# Mutations in a minibinder against a Clostridium DUF3783 protein

A serine on a strand of the target, a DUF3783 domain-containing protein from Clostridium, was hydrogen-bonded to both a helix and a loop of the starting 67-residue minibinder. No binding measurements entered this work; every structure and effect was predicted.

Target sequence: MNILKDRLIIAYGLNDEEIDKLNIKFKDICIKPCVSINENMGEYTLEHILKEESLSDSDTKLPEEKVIIFNGFLGVYLQQAVKKVREVLGAKPILASTTPNSVKMTLHELIDHLVKERQYYQK

Starting binder sequence: SEEEIEKKKAEIKKEIDAIKASGKSFITLKELFKIAKKYDADDALMRFIYQYISEKGLPAGGDEENQ

Here is the predicted structure of the unmutated complex.
């Protein structure tokens, strides 16, 4: 699958300093800089982001949380990616990896679920 | 060998089915790493894993380090 072959990091809720840290930390295993998404992109799918397509802003904002989505990091590379994020950003970001079906989920579907799950396990 | 790969696939399906049956809505990255390590998954087998969890409706992600 072409869109799953290229390593890319999709970042939500990170500031410019955090993005810079990720780009530096990942330069040896991810040539492309992180793609930053914003709170108004809830109707985008991951596939739209990976294909660099533009959609209208969503009427409903994504929740305020840090989410990092890895694309194309398979096996040991995914393990390295998780370790790298935890080393530079700590435990706060919620981490996910794309799958063939999840690239068709909207960011609302994906991120809302991740945030709710985080809140459940914080009890 | 091709037979070893097919055996690994069958056992991986069983493990993923068990995770789904436990009532989880996501497979965590920790669970994914455990399966990948157990079966010494290469890139092709990882793609199979990703496809199967997708077919079972299990997106990959969540609190692997917060538990």
């Amino acid at each position: 699958m072409n869109i799953l072959k290229d390593r890319l990091i999709i970042a939500y809720g990170l500031n410019d300093e955090e993005i810079d840290k990720l780009n530096i930390k990942f330069k040896d295993i991810c040539i492309k800089p992180c793609v930053s998404i914003n709170e108004n992109m809830g109707e985008y799918t991951l596939e739209h982001i990976l294909k660099e397509e533009s959609l209208s802003d969503s009427d409903t904002k994504l929740p305020e949380e840090k989410v990092i989505i890895f694309n194309g990091f398979l096996g040991v590379y995914l393990q390295q990616a998780v370790k790298k994020v935890r080393e530079v950003l700590g435990a706060k970001p919620i981490l996910a990896s794309t799958t063939p079906n999840s690239v068709k989920m909207t960011l609302h579907e994906l991120i809302d679920h991740l945030v709710k799950e985080r809140q459940y396990y914080q009890k | 060998s091709e037979e070893e790969i097919e055996k690994k696939k069958a056992e991986i399906k069983k493990e993923i089915d068990a995770i789904k049956a436990s009532g989880k809505s996501f497979i965590t990255l920790k669970e994914l790493f455990k399966i990948a390590k157990k079966y010494d998954a290469d890139d092709a087998l990882m793609r199979f894993i990703y496809q199967y969890i997708s077919e079972k409706g299990l997106p990959a992600g969540g609190d692997e380090e917060n538990q």

Each variant was made from and compared with the reference, the best design up to that point. Mutations refer to the binder, and target residues are labelled as such.

## Variant 1: F to Y at position 26, L to E at 29, A to L at 60

In the starting design, F26 lay against target L110, H113 and L114, L29 touched target L95, and A60 shared a backbone hydrogen bond with target S97. Carrying tyrosine, glutamate and leucine at these positions, the binder was severely impaired in predicted binding. No reliable complex emerged. Burying a charge at position 29 may have been costly, but the mutations were not separated.

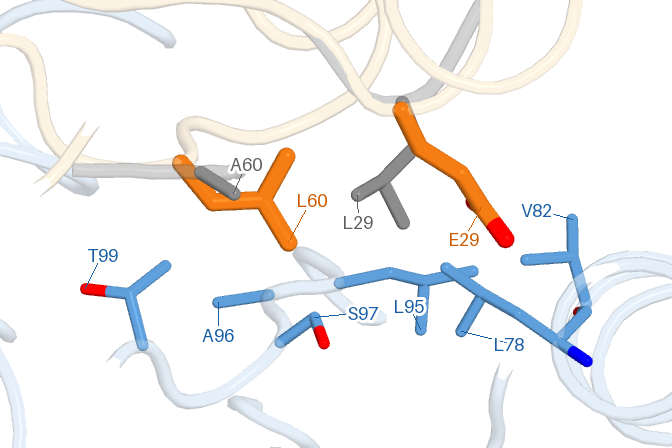
L to E at position 29 and A to L at 60, laid onto the earlier pose near target L95 and S97, with old side chains gray, new ones orange and target residues blue. The close-ups each come from a single predicted structure, whose polar contacts are dashed; the text counts only contacts that most of the models share.

## Variant 2: L to F at position 29

L29, on the second helix and against target L95, became phenylalanine. With this mutation, the binder ended up binding far worse in the prediction, and its placement was uncertain. Both residues are hydrophobic, so the size or rigidity of the ring was the likely problem.

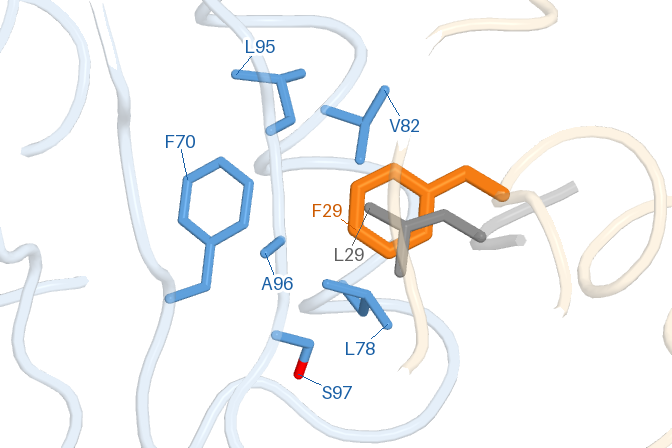
L to F at position 29, with target F70, L78, V82 and L95.

## Variant 3: F to Y at position 26, Y to F at 50, G to L at 62

F26, beside target L110, H113 and L114, gained a hydroxyl. Y50, which touched target L74, L78 and T99 from the third helix and hydrogen-bonded to target S97, lost one. G62, backbone-bonded to target L95, became leucine. The predicted consequence was greatly weakened binding, with no dependable pose. Losing the hydroxyl at 50 or crowding the loop at 26 or 62 could each have contributed.

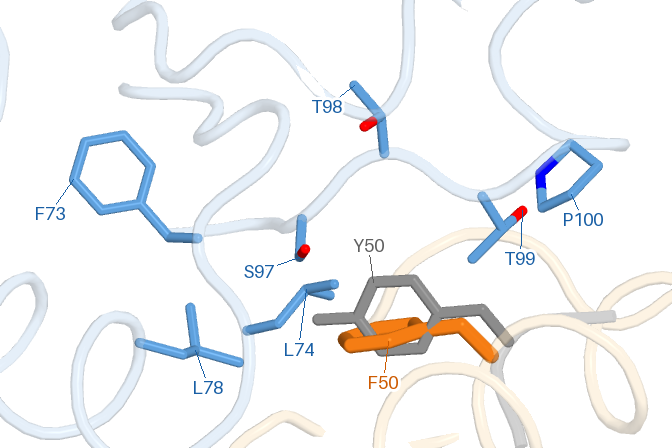
Y to F at position 50, with target L74, L78, S97 and T99.

## Variant 4: A to K at position 60

Lysine replaced A60, the loop residue whose backbone paired with target S97. According to the model, binding moved sharply downward, and the binder found no well-defined position. A long, charged side chain may have been hard to accommodate where the backbones met.

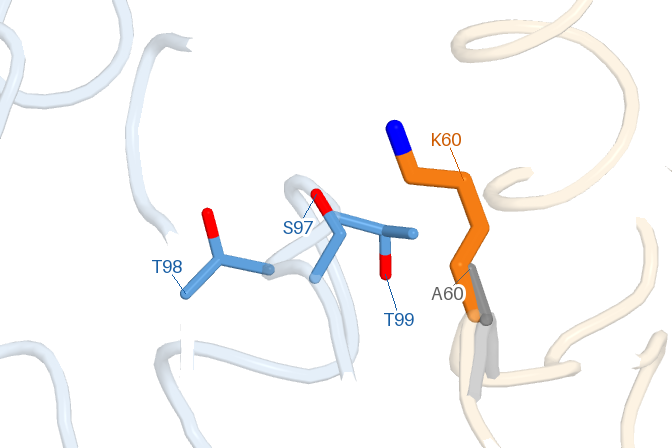
A to K at position 60, with target S97, T98 and T99.

## Variant 5: R to K at position 47

R47, on the third helix, only grazed target L74 before it was changed to lysine. The predicted change in binding was an increase, and this variant became the reference. K47 rested against target L74. With the positive charge conserved, a closer fit of lysine's hydrocarbon stem against the leucine may have helped in this background.

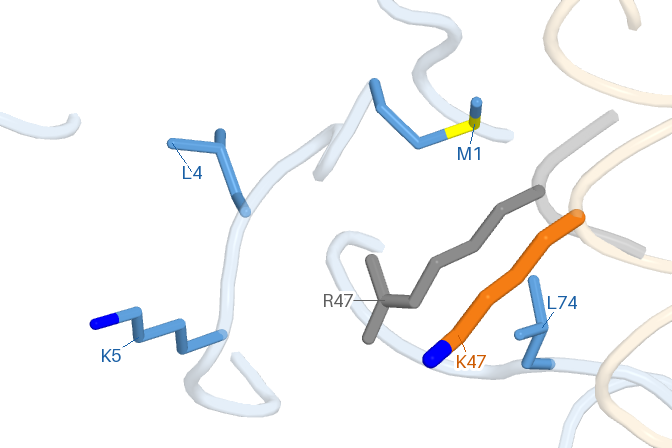
R to K at position 47, with target K5 and L74.

## Variant 6: P to L at position 59

P59, a loop residue contacting target M105, became leucine. Carrying this mutation, the binder was impaired in predicted binding relative to the reference. L59 touched target S102 as well as M105, and F26 traded target L110 for E117. I53 and S54 lost their packing against target T99 and N101, respectively. Removing the proline may have shifted the neighbouring interface at a net cost.

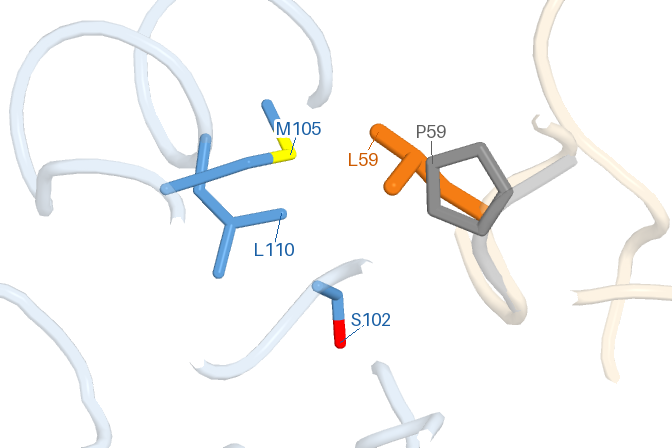
P to L at position 59, with target S102, M105 and L110.

## Variant 7: A to S at position 60

Serine added just a hydroxyl to A60, the backbone partner of target S97. The binder ended up with far poorer modelled binding and no trustworthy pose. Bulk alone seemed an unlikely explanation; a polar group may have competed with the backbone pairing or been costly to remove from water.

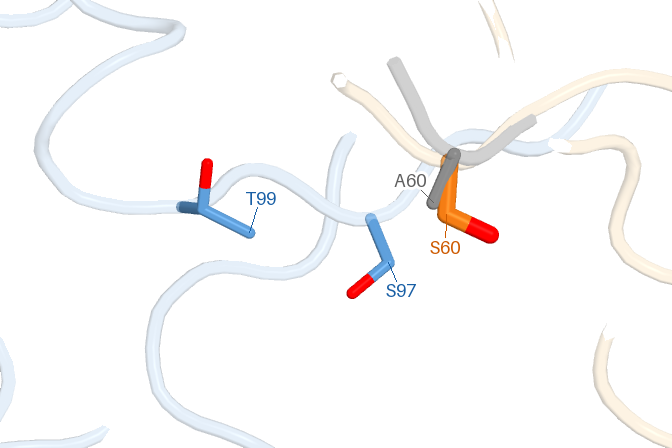
A to S at position 60, with target S97 and T99.

## Variant 8: F to L at position 33, Y to D at 50

F33, on the second helix against target L78, Q79 and V82, became leucine. Y50, touching target L74 and T99 and bonded to target S97, became aspartate. The computed consequence was much weaker binding, and the complex could not be modelled reliably. Short, charged aspartate was unlikely to replace tyrosine's ring or reach, although this variant alone could not assign the loss.

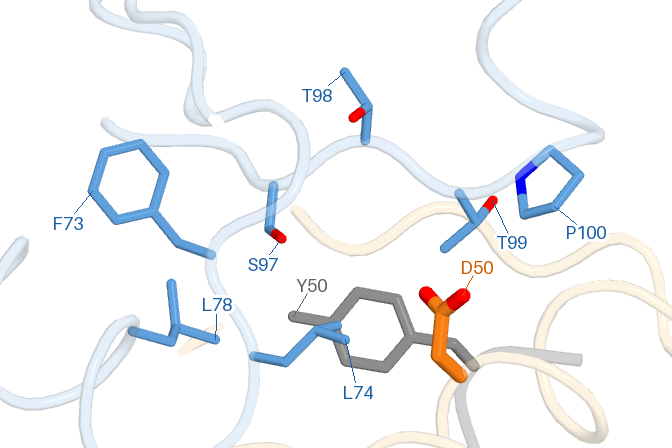
Y to D at position 50, with target L74, S97 and T99.

## Variant 9: D to A at position 63

Alanine replaced D63, which formed a salt bridge from the C-terminal loop to target R118. In the model, binding fell steeply, leaving no settled pose. Alanine cannot pair with arginine's positive charge, so the result suggested that the bridge helped anchor the loop.

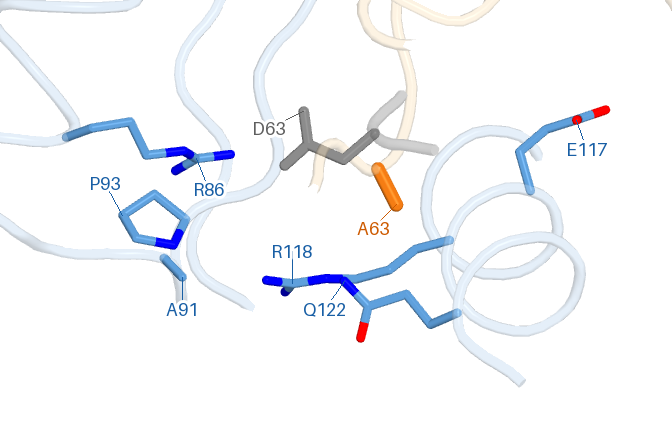
D to A at position 63, with target R86, E117 and R118.

## Variant 10: K to R at position 7, F to M at 26, P to L at 59

K7, on the first helix, had no lasting target contact, F26 touched target L110, H113 and L114, and P59 touched target M105. With arginine, methionine and leucine in their places, the predicted change in binding was an increase, and all three were carried forward.

R7 made no stable contact either. M26 lay against target H113, L114 and E117, and L59 spanned target M105 and H113. L29 gained target F70 and V82, and S54 gained a hydrogen bond to target N101, while I53 lost packing against target T99. Since L59 alone had been unfavorable, flexible methionine may have made room for it, but that pairing was not isolated.

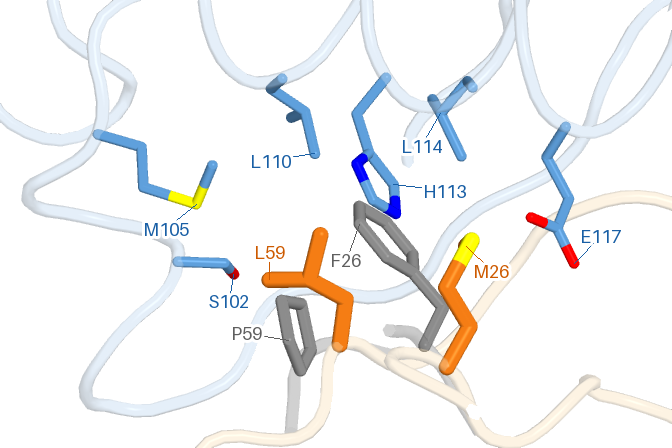
F to M at position 26 and P to L at 59, with target M105, H113, L114 and E117.

## Variant 11: L to A at position 29, Y to F at 50, D to Y at 63

L29 now sat among target F70, L78, V82, L95 and A96. Y50 touched target L74 and bonded to target S97, and D63 paired with target R118. Carrying alanine, phenylalanine and tyrosine instead, the binder was greatly impaired in predicted binding and could not be placed with confidence. Hydrophobic bulk, a hydroxyl and a charge were removed together, and any could have mattered.

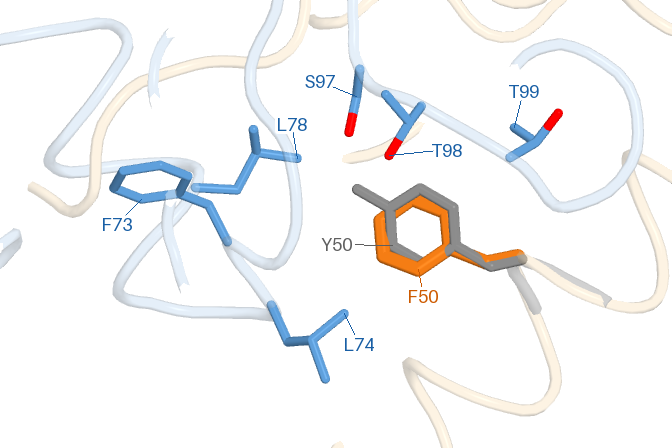
Y to F at position 50, laid onto the earlier pose near target L74 and S97.

## Variant 12: M to Y at position 26, Y to F at 50

M26, against target H113, L114 and E117, became tyrosine, while Y50 lost the hydroxyl bonded to target S97. As for this pair, the binder ended up binding far worse in the model. Y26 retained only target E117, and F50 touched target L74 and S97 without the hydrogen bond. L59 gained target L110, but L29 lost target F70, V82 and A96, suggesting that the disturbance spread to the hydrophobic patch.

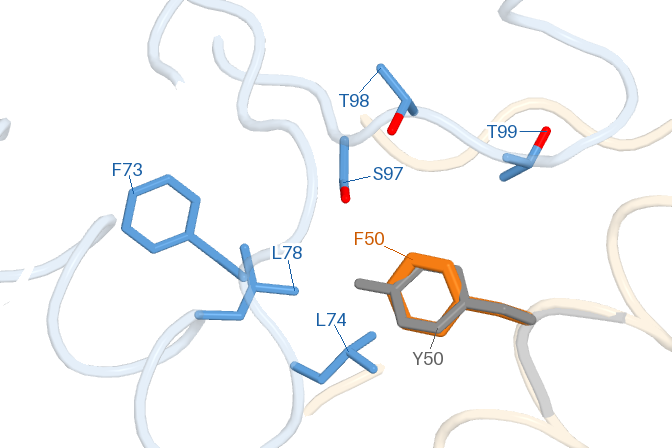
Y to F at position 50, with target F73, L74 and S97.

## Variant 13: M to F at position 26, F to E at 33, Y to F at 50

M26, beside target H113, L114 and E117, reverted to phenylalanine. F33, touching target Q79, became glutamate, and Y50, bonded to target S97, became phenylalanine. The predicted consequence was weakened binding. F26 and E33 kept their predecessors' partners, whereas F50 kept target L74 but lost the hydrogen bond. That loss was a plausible cause, though the contacts did not explain the milder drop than in other F50 variants.

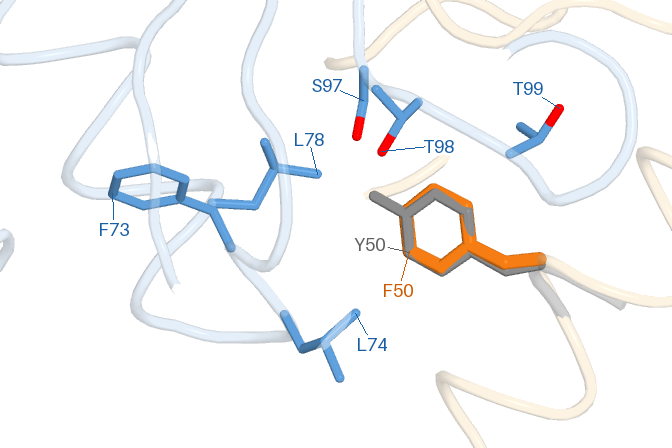
Y to F at position 50, with target L74, L78 and S97.

## Variant 14: A to S at position 36, K to R at 47

A36, a second-helix residue without a stable target contact, became serine, and K47, against target L74, reverted to arginine. According to the model, binding moved upward, making this the reference. S36 brushed target G75, R47 now rested on target L74, and S54 lost its added hydrogen bond to target N101. The contacts did not explain the gain. Lysine's earlier advantage hinted that S36 was responsible, but the background had changed and serine was never tested alone.

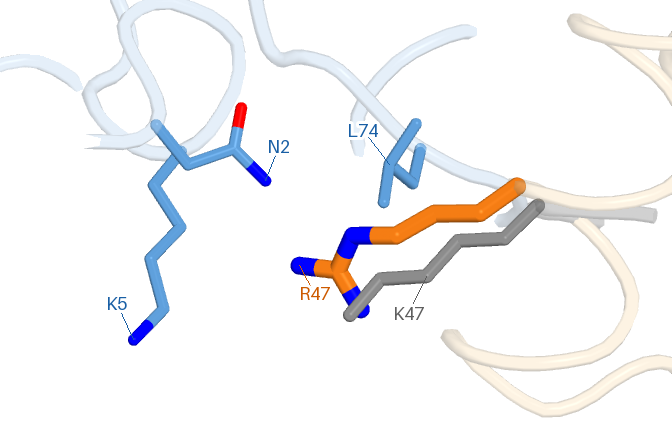
K to R at position 47, with target N2, K5 and L74.

## Variant 15: L to I at position 45, Y to F at 50, I to L at 53

All three mutations fell on the third helix. L45 had no persistent target contact, Y50 touched target L74 and T99 and bonded to target S97, and I53 grazed target T99. The predicted change in binding was a large decrease.

Neither I45 nor L53 held a target contact, and F50 lay against target L74, S97, T98 and T99 without a hydrogen bond. T28 gained target Y121 and F33 gained target L78 and V82, but L29 lost target F70, L78 and V82. The added packing apparently did not offset the lost bond and the looser fit of L29.

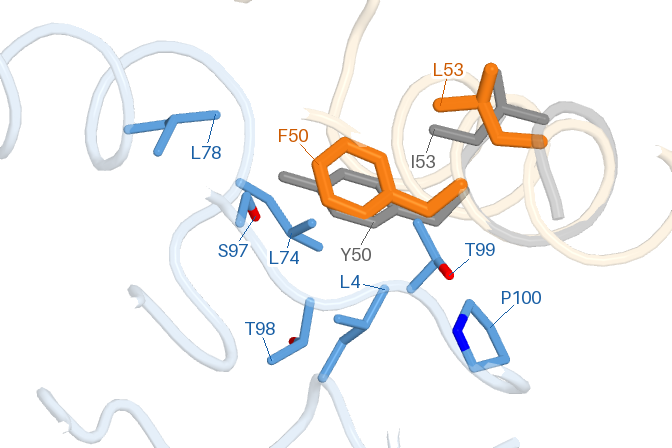
Y to F at position 50 and I to L at 53, with target L74, S97 and T99.

## Variant 16: E to D at position 65

E65, near the C-terminus and without a regular target partner, was shortened to aspartate. Carrying this mutation, the binder was essentially unchanged in predicted binding, and the reference kept E65. D65 also lacked a stable contact, consistent with a conservative change outside the interface.

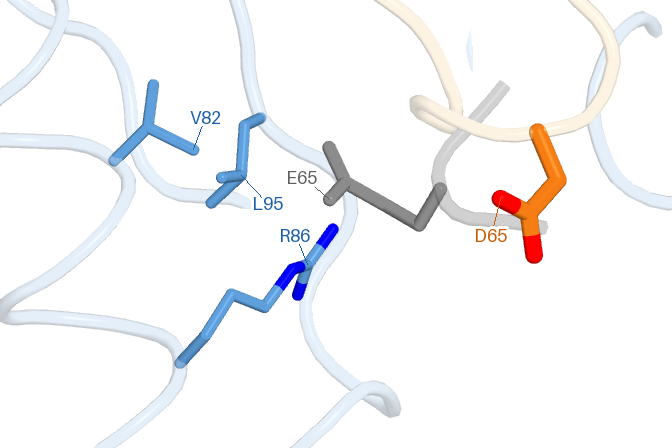
E to D at position 65, with target V82, R86 and L95.

## Variant 17: F to L at position 33

F33, now touching target G75 and Q79, became leucine. The binder ended up binding better in the prediction, and the mutation was kept. L33 contacted target L78 and Q79, while L29 gave up target L78. The smaller aliphatic side chain may have fitted this target helix more comfortably. The result also pointed to D50 as the problem in variant 8, although the backgrounds differed.

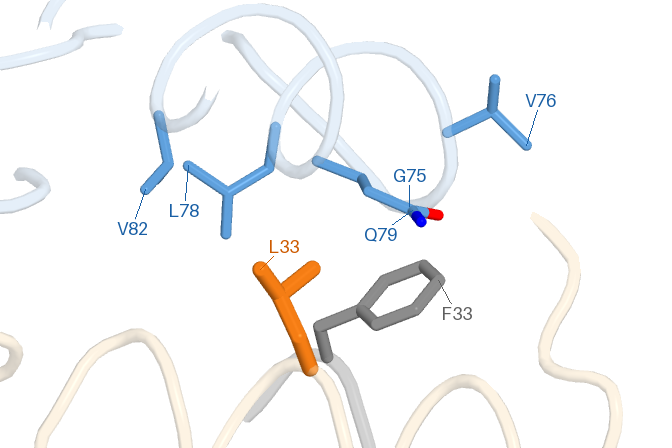
F to L at position 33, with target G75, L78, Q79 and V82.

## Variant 18: A to Q at position 60

Glutamine replaced A60, which both touched target S97 and paired with its backbone. The predicted consequence was weakened binding. Q60 hydrogen-bonded to target S97, including its backbone, but the backbone-to-backbone bond was gone. The L58 backbone gained a bond to target N101, L29 exchanged target F70 and A96 for L78, and Y50 lost a bond to the backbone of target F73. The new bonds seemed a poor substitute for the close pairing that alanine allowed.

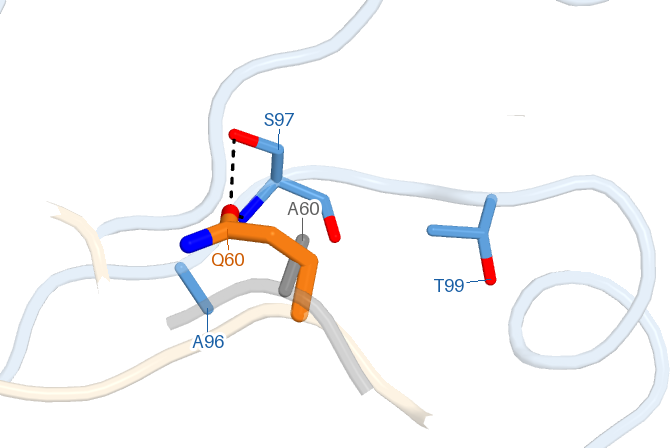
A to Q at position 60, with target A96, S97 and T99.

## Variant 19: S to L at position 54

Leucine replaced S54, a third-helix residue that touched target P100 and hydrogen-bonded to the backbone of target N101. Modelled binding moved far downward, and no convincing pose remained. Leucine lacks the hydroxyl and was probably also too bulky to sit so close to this target loop.

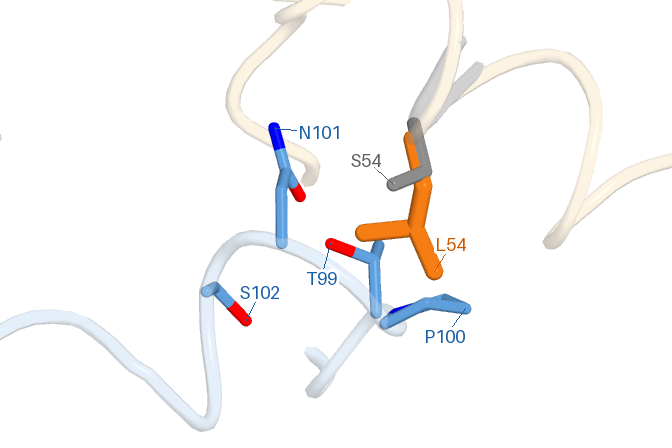
S to L at position 54, laid onto the earlier pose near target P100 and N101.

## The resulting design

Variant 17 was the best overall, with a confidently modelled interface and far better predicted binding than the start. It carried K to R at position 7, F to M at 26, F to L at 33, A to S at 36 and P to L at 59. Position 47 had returned to arginine.

Final binder sequence: SEEEIERKKAEIKKEIDAIKASGKSMITLKELLKISKKYDADDALMRFIYQYISEKGLLAGGDEENQ

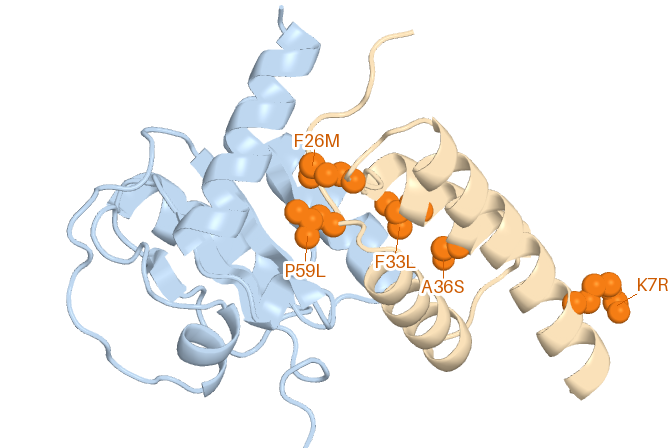
The final complex, with the target pale blue, the binder pale orange and side chains differing from the start as orange spheres.

## What the predictions favored against this target

The predictions favored a binder loop paired with the target strand, through the backbones of A60 and G62 to target S97 and L95. Position 60 suited a small, nonpolar side chain, and even serine was poorly tolerated. Single mutations also supported an acidic residue at 63, facing target R118, and a small hydrogen-bonding residue at 54, beside target P100 and N101. Tyrosine at 50 combined packing against target L74 with hydrogen bonds to target S97 and F73. Every variant lacking it fared worse, although it was never mutated alone, and neither was G62.

Around these polar anchors, aliphatic side chains were favored: leucine at 29 against target F70, V82, L95 and A96, and leucine at 33 against target L78 and Q79. Methionine at 26 and leucine at 59, flanking target H113, were supported only in combination. Either lysine or arginine at 47 could cover target L74.

The predictions argued against phenylalanine at 29, polar or larger residues at 60, leucine at 54 and loss of the charge at 63. Less directly, they also disfavored tyrosine at 26 and removal of the hydroxyl at 50.